Reading a nanobody interface on a cyclophilin-like domain

The nanobody covers a surface of strands, loops and a little helix, where aromatic side chains lie among charged and polar ones. The target is a cyclophilin TM1367-like domain-containing protein from Nitrososphaerota, possibly just one domain of it. All structures and binding outcomes here are computed, not measured.

Target sequence: MVPVLLEFKGLGSVKAELVESLNPKTVAAILKSLPLESTAMRWGDEVYFEIPVSVGEENTKTVMEVGELAYWPPGRAIAIFFGPTPVSESGEPRAYSPCNPVGKVVEGIEVLKKVKSGMLVKLTKLREGA

Starting nanobody: QVQLVESGGGLVQAGGSLRLSCAASGITSSIYWMGWYRQAPGKERELVAGIFIRIGYPYYADSVKGRFTISRDNAKNTVYLQMNSLKPEDTAVYYCAALSGDSGSEFYWGQGTQVTVSS

Numbering runs sequentially along each chain and follows no antibody scheme. Each design alters the current lead, initially the starting nanobody.

Binder G101, in CDR3, grazes target S117. Is G101->D a help, a hindrance or neither for binding?

Result: A predicted hindrance, so the lead is unchanged. The complex cannot be modelled with confidence. A short, charged side chain may be hard to accommodate here.

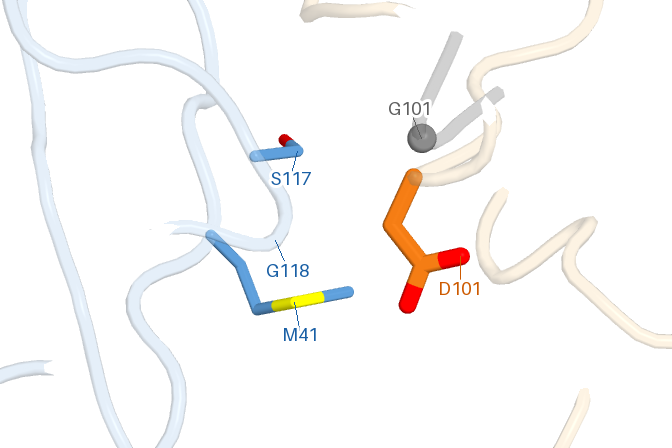
G101->D beside target M41, S117 and G118, with the old side chain gray, the new one orange and target residues blue. These views use one predicted model apiece and draw its polar contacts as dashes; the description keeps to bonds found in a majority of the models.

Binder F52, in CDR2, nestles among target W43, Y48, W72 and Y96. With F52->L, would binding get stronger?

Result: No, it is predicted to weaken greatly, and no reliable binding arrangement emerges. Leucine is hydrophobic too, but probably lacks the broad, flat face these aromatic neighbours favor.

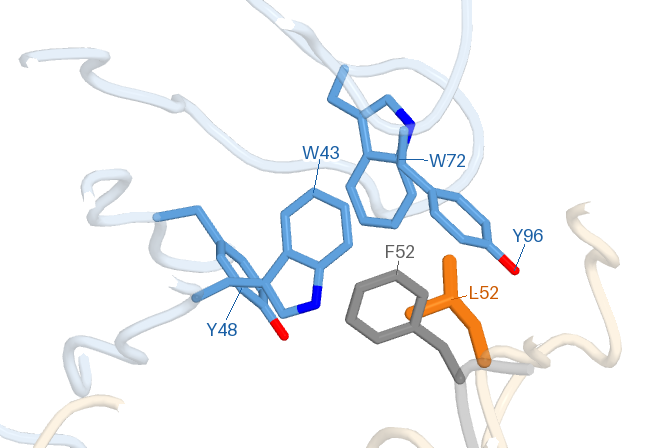
F52->L with target W43, Y48, W72 and Y96.

F52->P alters the same aromatic contact, while I53->V changes a CDR2 neighbour with no consistent target contact. Where does this design stand against the current lead?

Result: Far behind in the prediction, with its placement uncertain. Proline removes the aromatic ring and constrains the backbone. That could be enough, though valine's share cannot be separated.

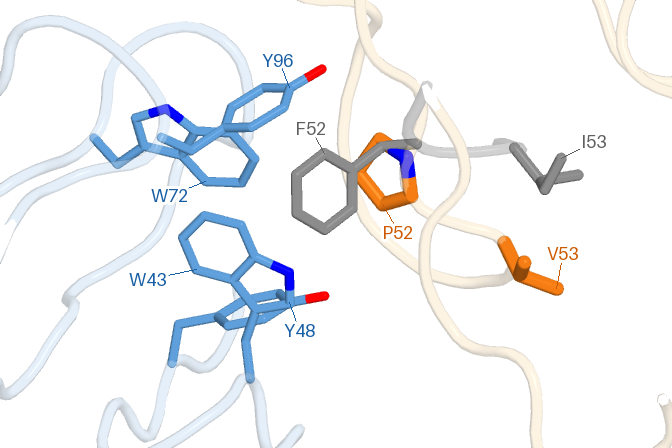
F52->P and I53->V with target W43, Y48, W72 and Y96.

Return to binder G101 and its light touch on target S117. What does G101->E do to the interaction?

Result: It tightens the predicted interaction, and this design becomes the current lead. E101 rests against target M41. Glutamate's extra methylene, compared with aspartate, may provide that nonpolar contact while keeping the charge nearer water.

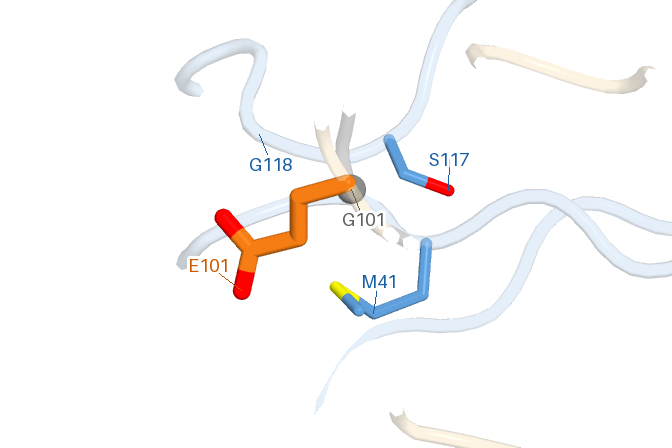
G101->E with target M41, S117 and G118.

Binder F107, in CDR3, leans on target P86. Does F107->P make a stronger or a weaker candidate?

Result: Stronger, the prediction suggests, and P107 joins E101 in the current lead. Proline makes no lasting target contact, so contacts do not explain the gain. It might hold CDR3 in a useful shape.

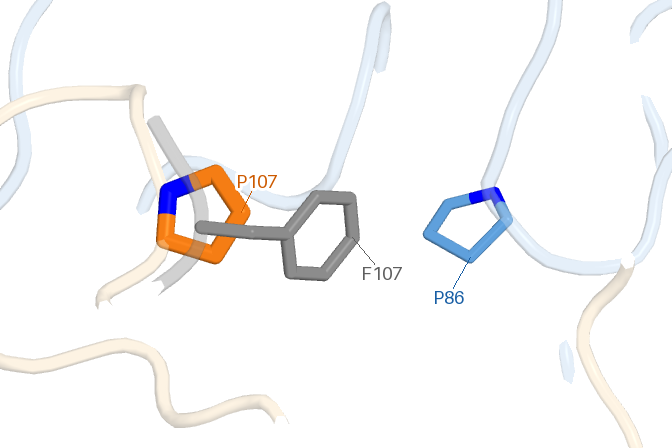
F107->P with target P86.

Binder E101 lies against target M41. After E101->D, how does the binder compare with the current lead?

Result: It is predicted to bind far worse, with no dependable model of the complex. Since both residues are acidic, the difference probably comes down to reach. E101 stays.

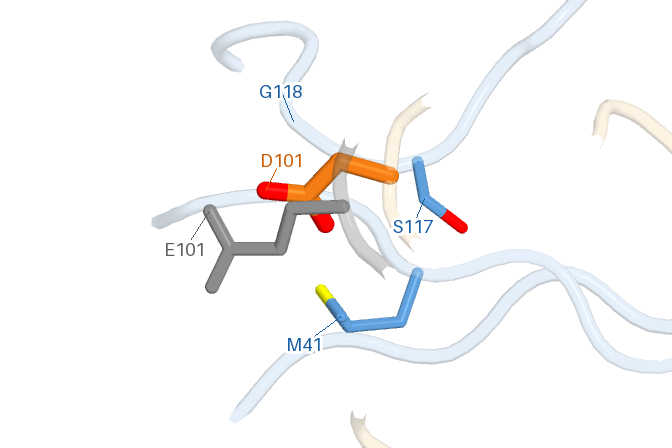
E101->D with target M41, S117 and G118.

Binder Y32, in CDR1, contacts target M41 and S117 and hydrogen-bonds to S117 and the R42 backbone. Does Y32->V help, hinder or do neither?

Result: It hinders predicted binding. Valine keeps only the M41 contact, which binder L99 now also makes. Binder W33 loses target W43, and binder F52 loses W43 and Y48. Tyrosine seems to supply hydrogen bonds and also help seat its neighbours.

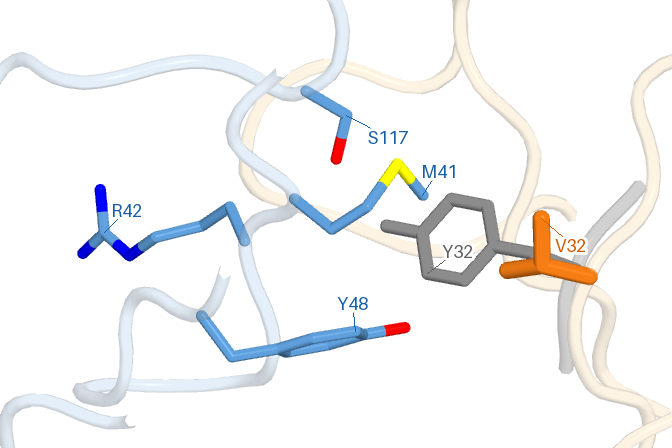
Y32->V with target M41, R42, Y48 and S117.

Binder Y59, in CDR2, lies against target V87 and Y96, and its backbone hydrogen-bonds to Y96. Would Y59->I strengthen binding?

Result: No, the model has it weakening sharply. Isoleucine touches both residues, but the hydrogen bond disappears. Binder L47 shifts from target P86 to V87, and target S117 trades contact with binder Y32 for E101. Binder D62 also moves away from like-charged target E89. The branched side chain may reseat the whole nanobody.

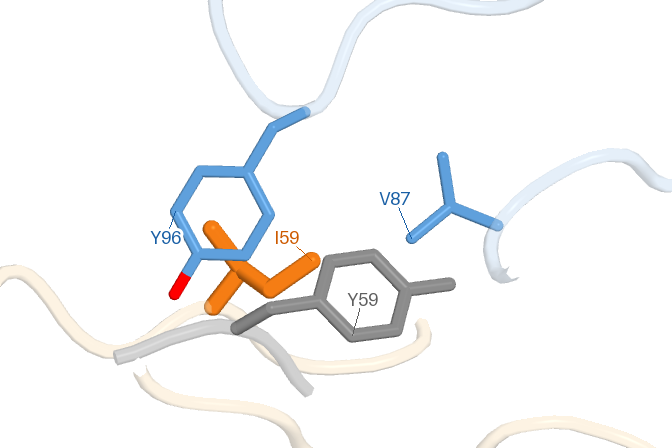
Y59->I with target V87 and Y96.

Binder P58, in CDR2, only brushes target Y96. Where does P58->K stand relative to the current lead?

Result: Far behind in predicted binding, and without a trustworthy placement. Proline may matter for shape, holding the backbones of flanking Y57 and Y59 where they can hydrogen-bond to target Y96.

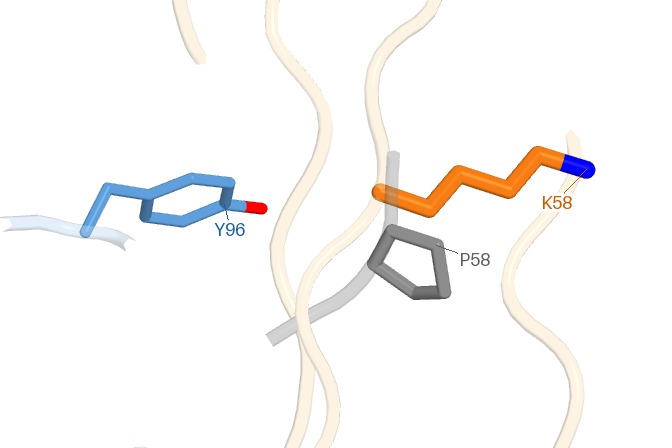
P58->K with target Y96.

P58->R replaces that lightly touching proline, and Y59->G removes the ring lying against target V87 and Y96. What does the pair do to the interaction?

Result: It greatly loosens the predicted interaction, leaving the arrangement unresolved. Lost rigidity and lost aromatic contact are both plausible causes, and this design cannot distinguish them.

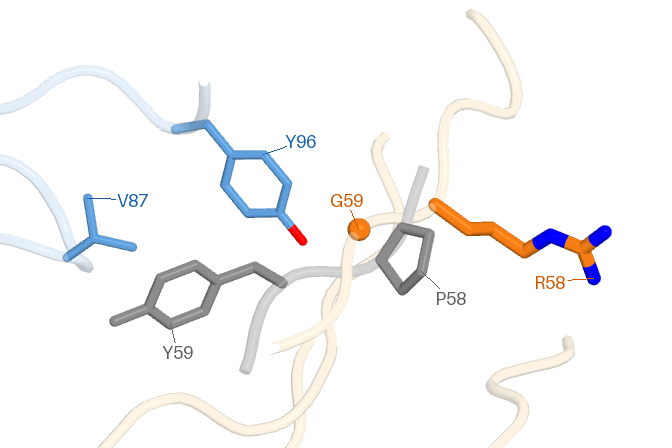
P58->R and Y59->G with target V87 and Y96.

Binder G104, in CDR3, hydrogen-bonds through its backbone to target S117. Is G104->L a stronger or a weaker candidate?

Result: Weaker, by prediction. Leucine reaches target K116, but the bond to S117 is gone. Glycine probably allows a close backbone approach that is worth more than the added contact.

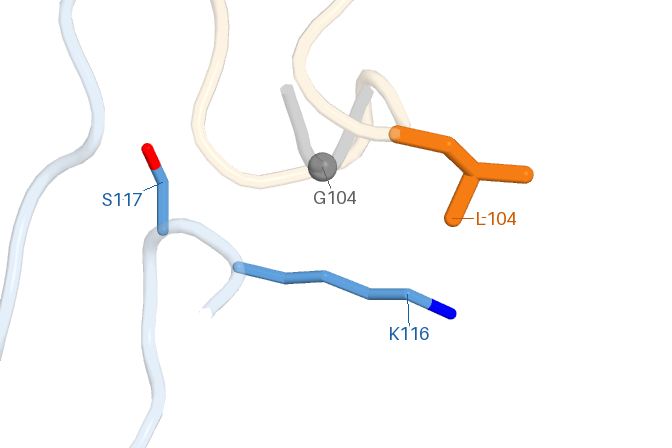
G104->L with target K116 and S117.

Binder F52 sits among the target's aromatic rings, while CDR2 residue Y57 contacts target P74, Y96 and S97 and makes a backbone hydrogen bond to Y96. How does the binder compare after F52->G and Y57->R?

Result: Its predicted binding is far worse, and the model cannot settle on a complex. Removing both rings probably strips the centre of the interface, although neither substitution is isolated.

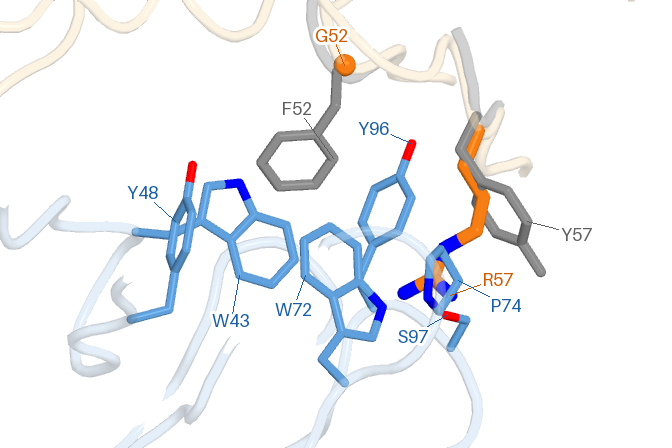
F52->G and Y57->R, laid onto the earlier design's pose, with target W43, Y48, W72, P74, Y96 and S97.

Consider again binder E101, which touches target M41. Is E101->R a help, a hindrance or neither?

Result: A hindrance in the model. Arginine still contacts M41, so reach alone seems insufficient. Its positive charge or larger end group may suit this spot less well.

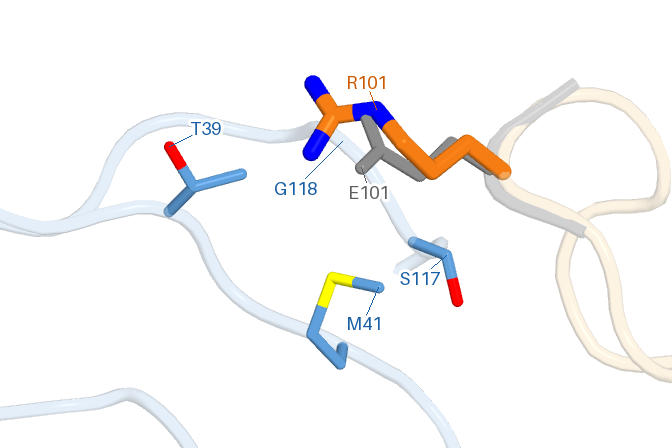
E101->R with target T39, M41, S117 and G118.

Binder I55, in CDR2, rests against target W72 and P74, and binder S100, in CDR3, skims target S117. With I55->R and S100->R, would binding get stronger?

Result: No, it is expected to weaken greatly, and no credible placement is found. Arginine may fit poorly against the nonpolar rings at one site or crowd CDR3 at the other; either could be responsible.

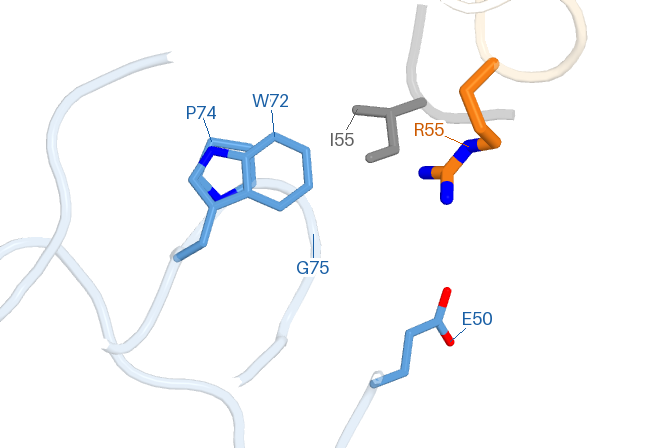
I55->R with target E50, W72, P74 and G75.

Binder S100 has only that marginal contact with target S117. Where does S100->T stand against the current lead?

Result: Far behind in the prediction. Threonine grazes S117 just as serine does, so the contacts leave the loss unexplained. Its extra methyl group might disturb the loop.

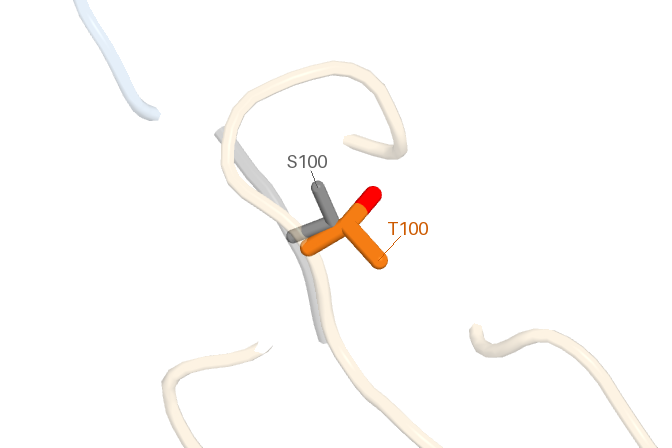
S100->T, with no target residue near enough to be drawn.

Binder S29, in CDR1, has no persistent target contact, and binder I51, in CDR2, just brushes target Y96. What do S29->F and I51->L do to the interaction?

Result: They tighten the predicted interaction greatly, and both enter the current lead. F29 still makes no regular target contact, and L51 only brushes Y96. Binder D62 no longer sits near target E89, which could ease repulsion, but that also happens in the much weaker Y59->I design. Better loop support is possible, and neither substitution can be credited alone.

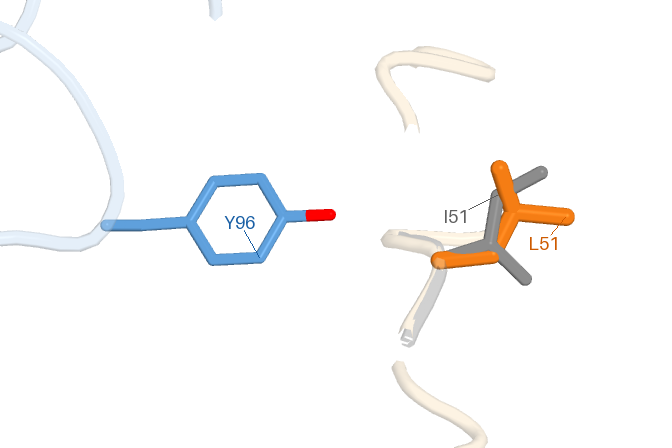
I51->L with target Y96.

This last design is the best overall, carrying S29->F, I51->L, G101->E and F107->P. It is predicted to bind far better than the starting nanobody, with a confidently modelled interface.

Final nanobody: QVQLVESGGGLVQAGGSLRLSCAASGITFSIYWMGWYRQAPGKERELVAGLFIRIGYPYYADSVKGRFTISRDNAKNTVYLQMNSLKPEDTAVYYCAALSEDSGSEPYWGQGTQVTVSS

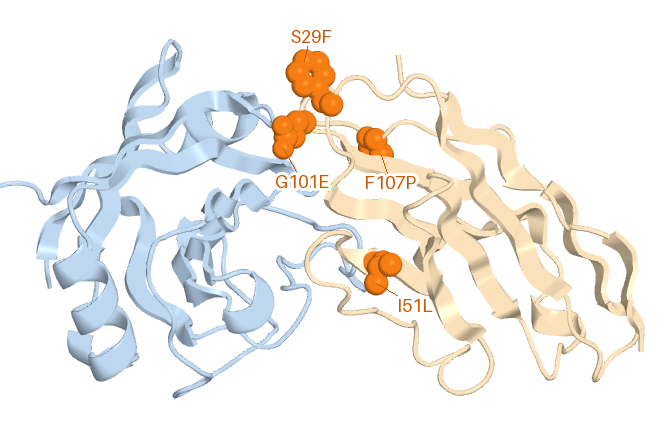
The whole final complex, with the target pale blue, the binder pale orange and side chains that differ from the start as orange spheres.

The predictions favor an aromatic centre, with binder F52 among target W43, Y48, W72 and Y96, and binder Y57 and Y59 flanking Y96 with backbone hydrogen bonds. Around it, binder W33 and L99 meet target W43, and nonpolar I55 covers target W72 and P74. Binder R54 forms a salt bridge with target E50, though its value is untested.

Along target M41, R42 and S117, the predictions favor a binder with a hydrogen-bonding tyrosine at 32, a long acidic side chain at 101 and glycine at 104. They also favor keeping S100 and P58, and adopting P107 and the F29 and L51 pair, although these barely meet the target, if at all. They disfavor aliphatic replacements at binder positions 32, 52 and 59, aspartate or arginine at 101, and added bulk at 100 or 104.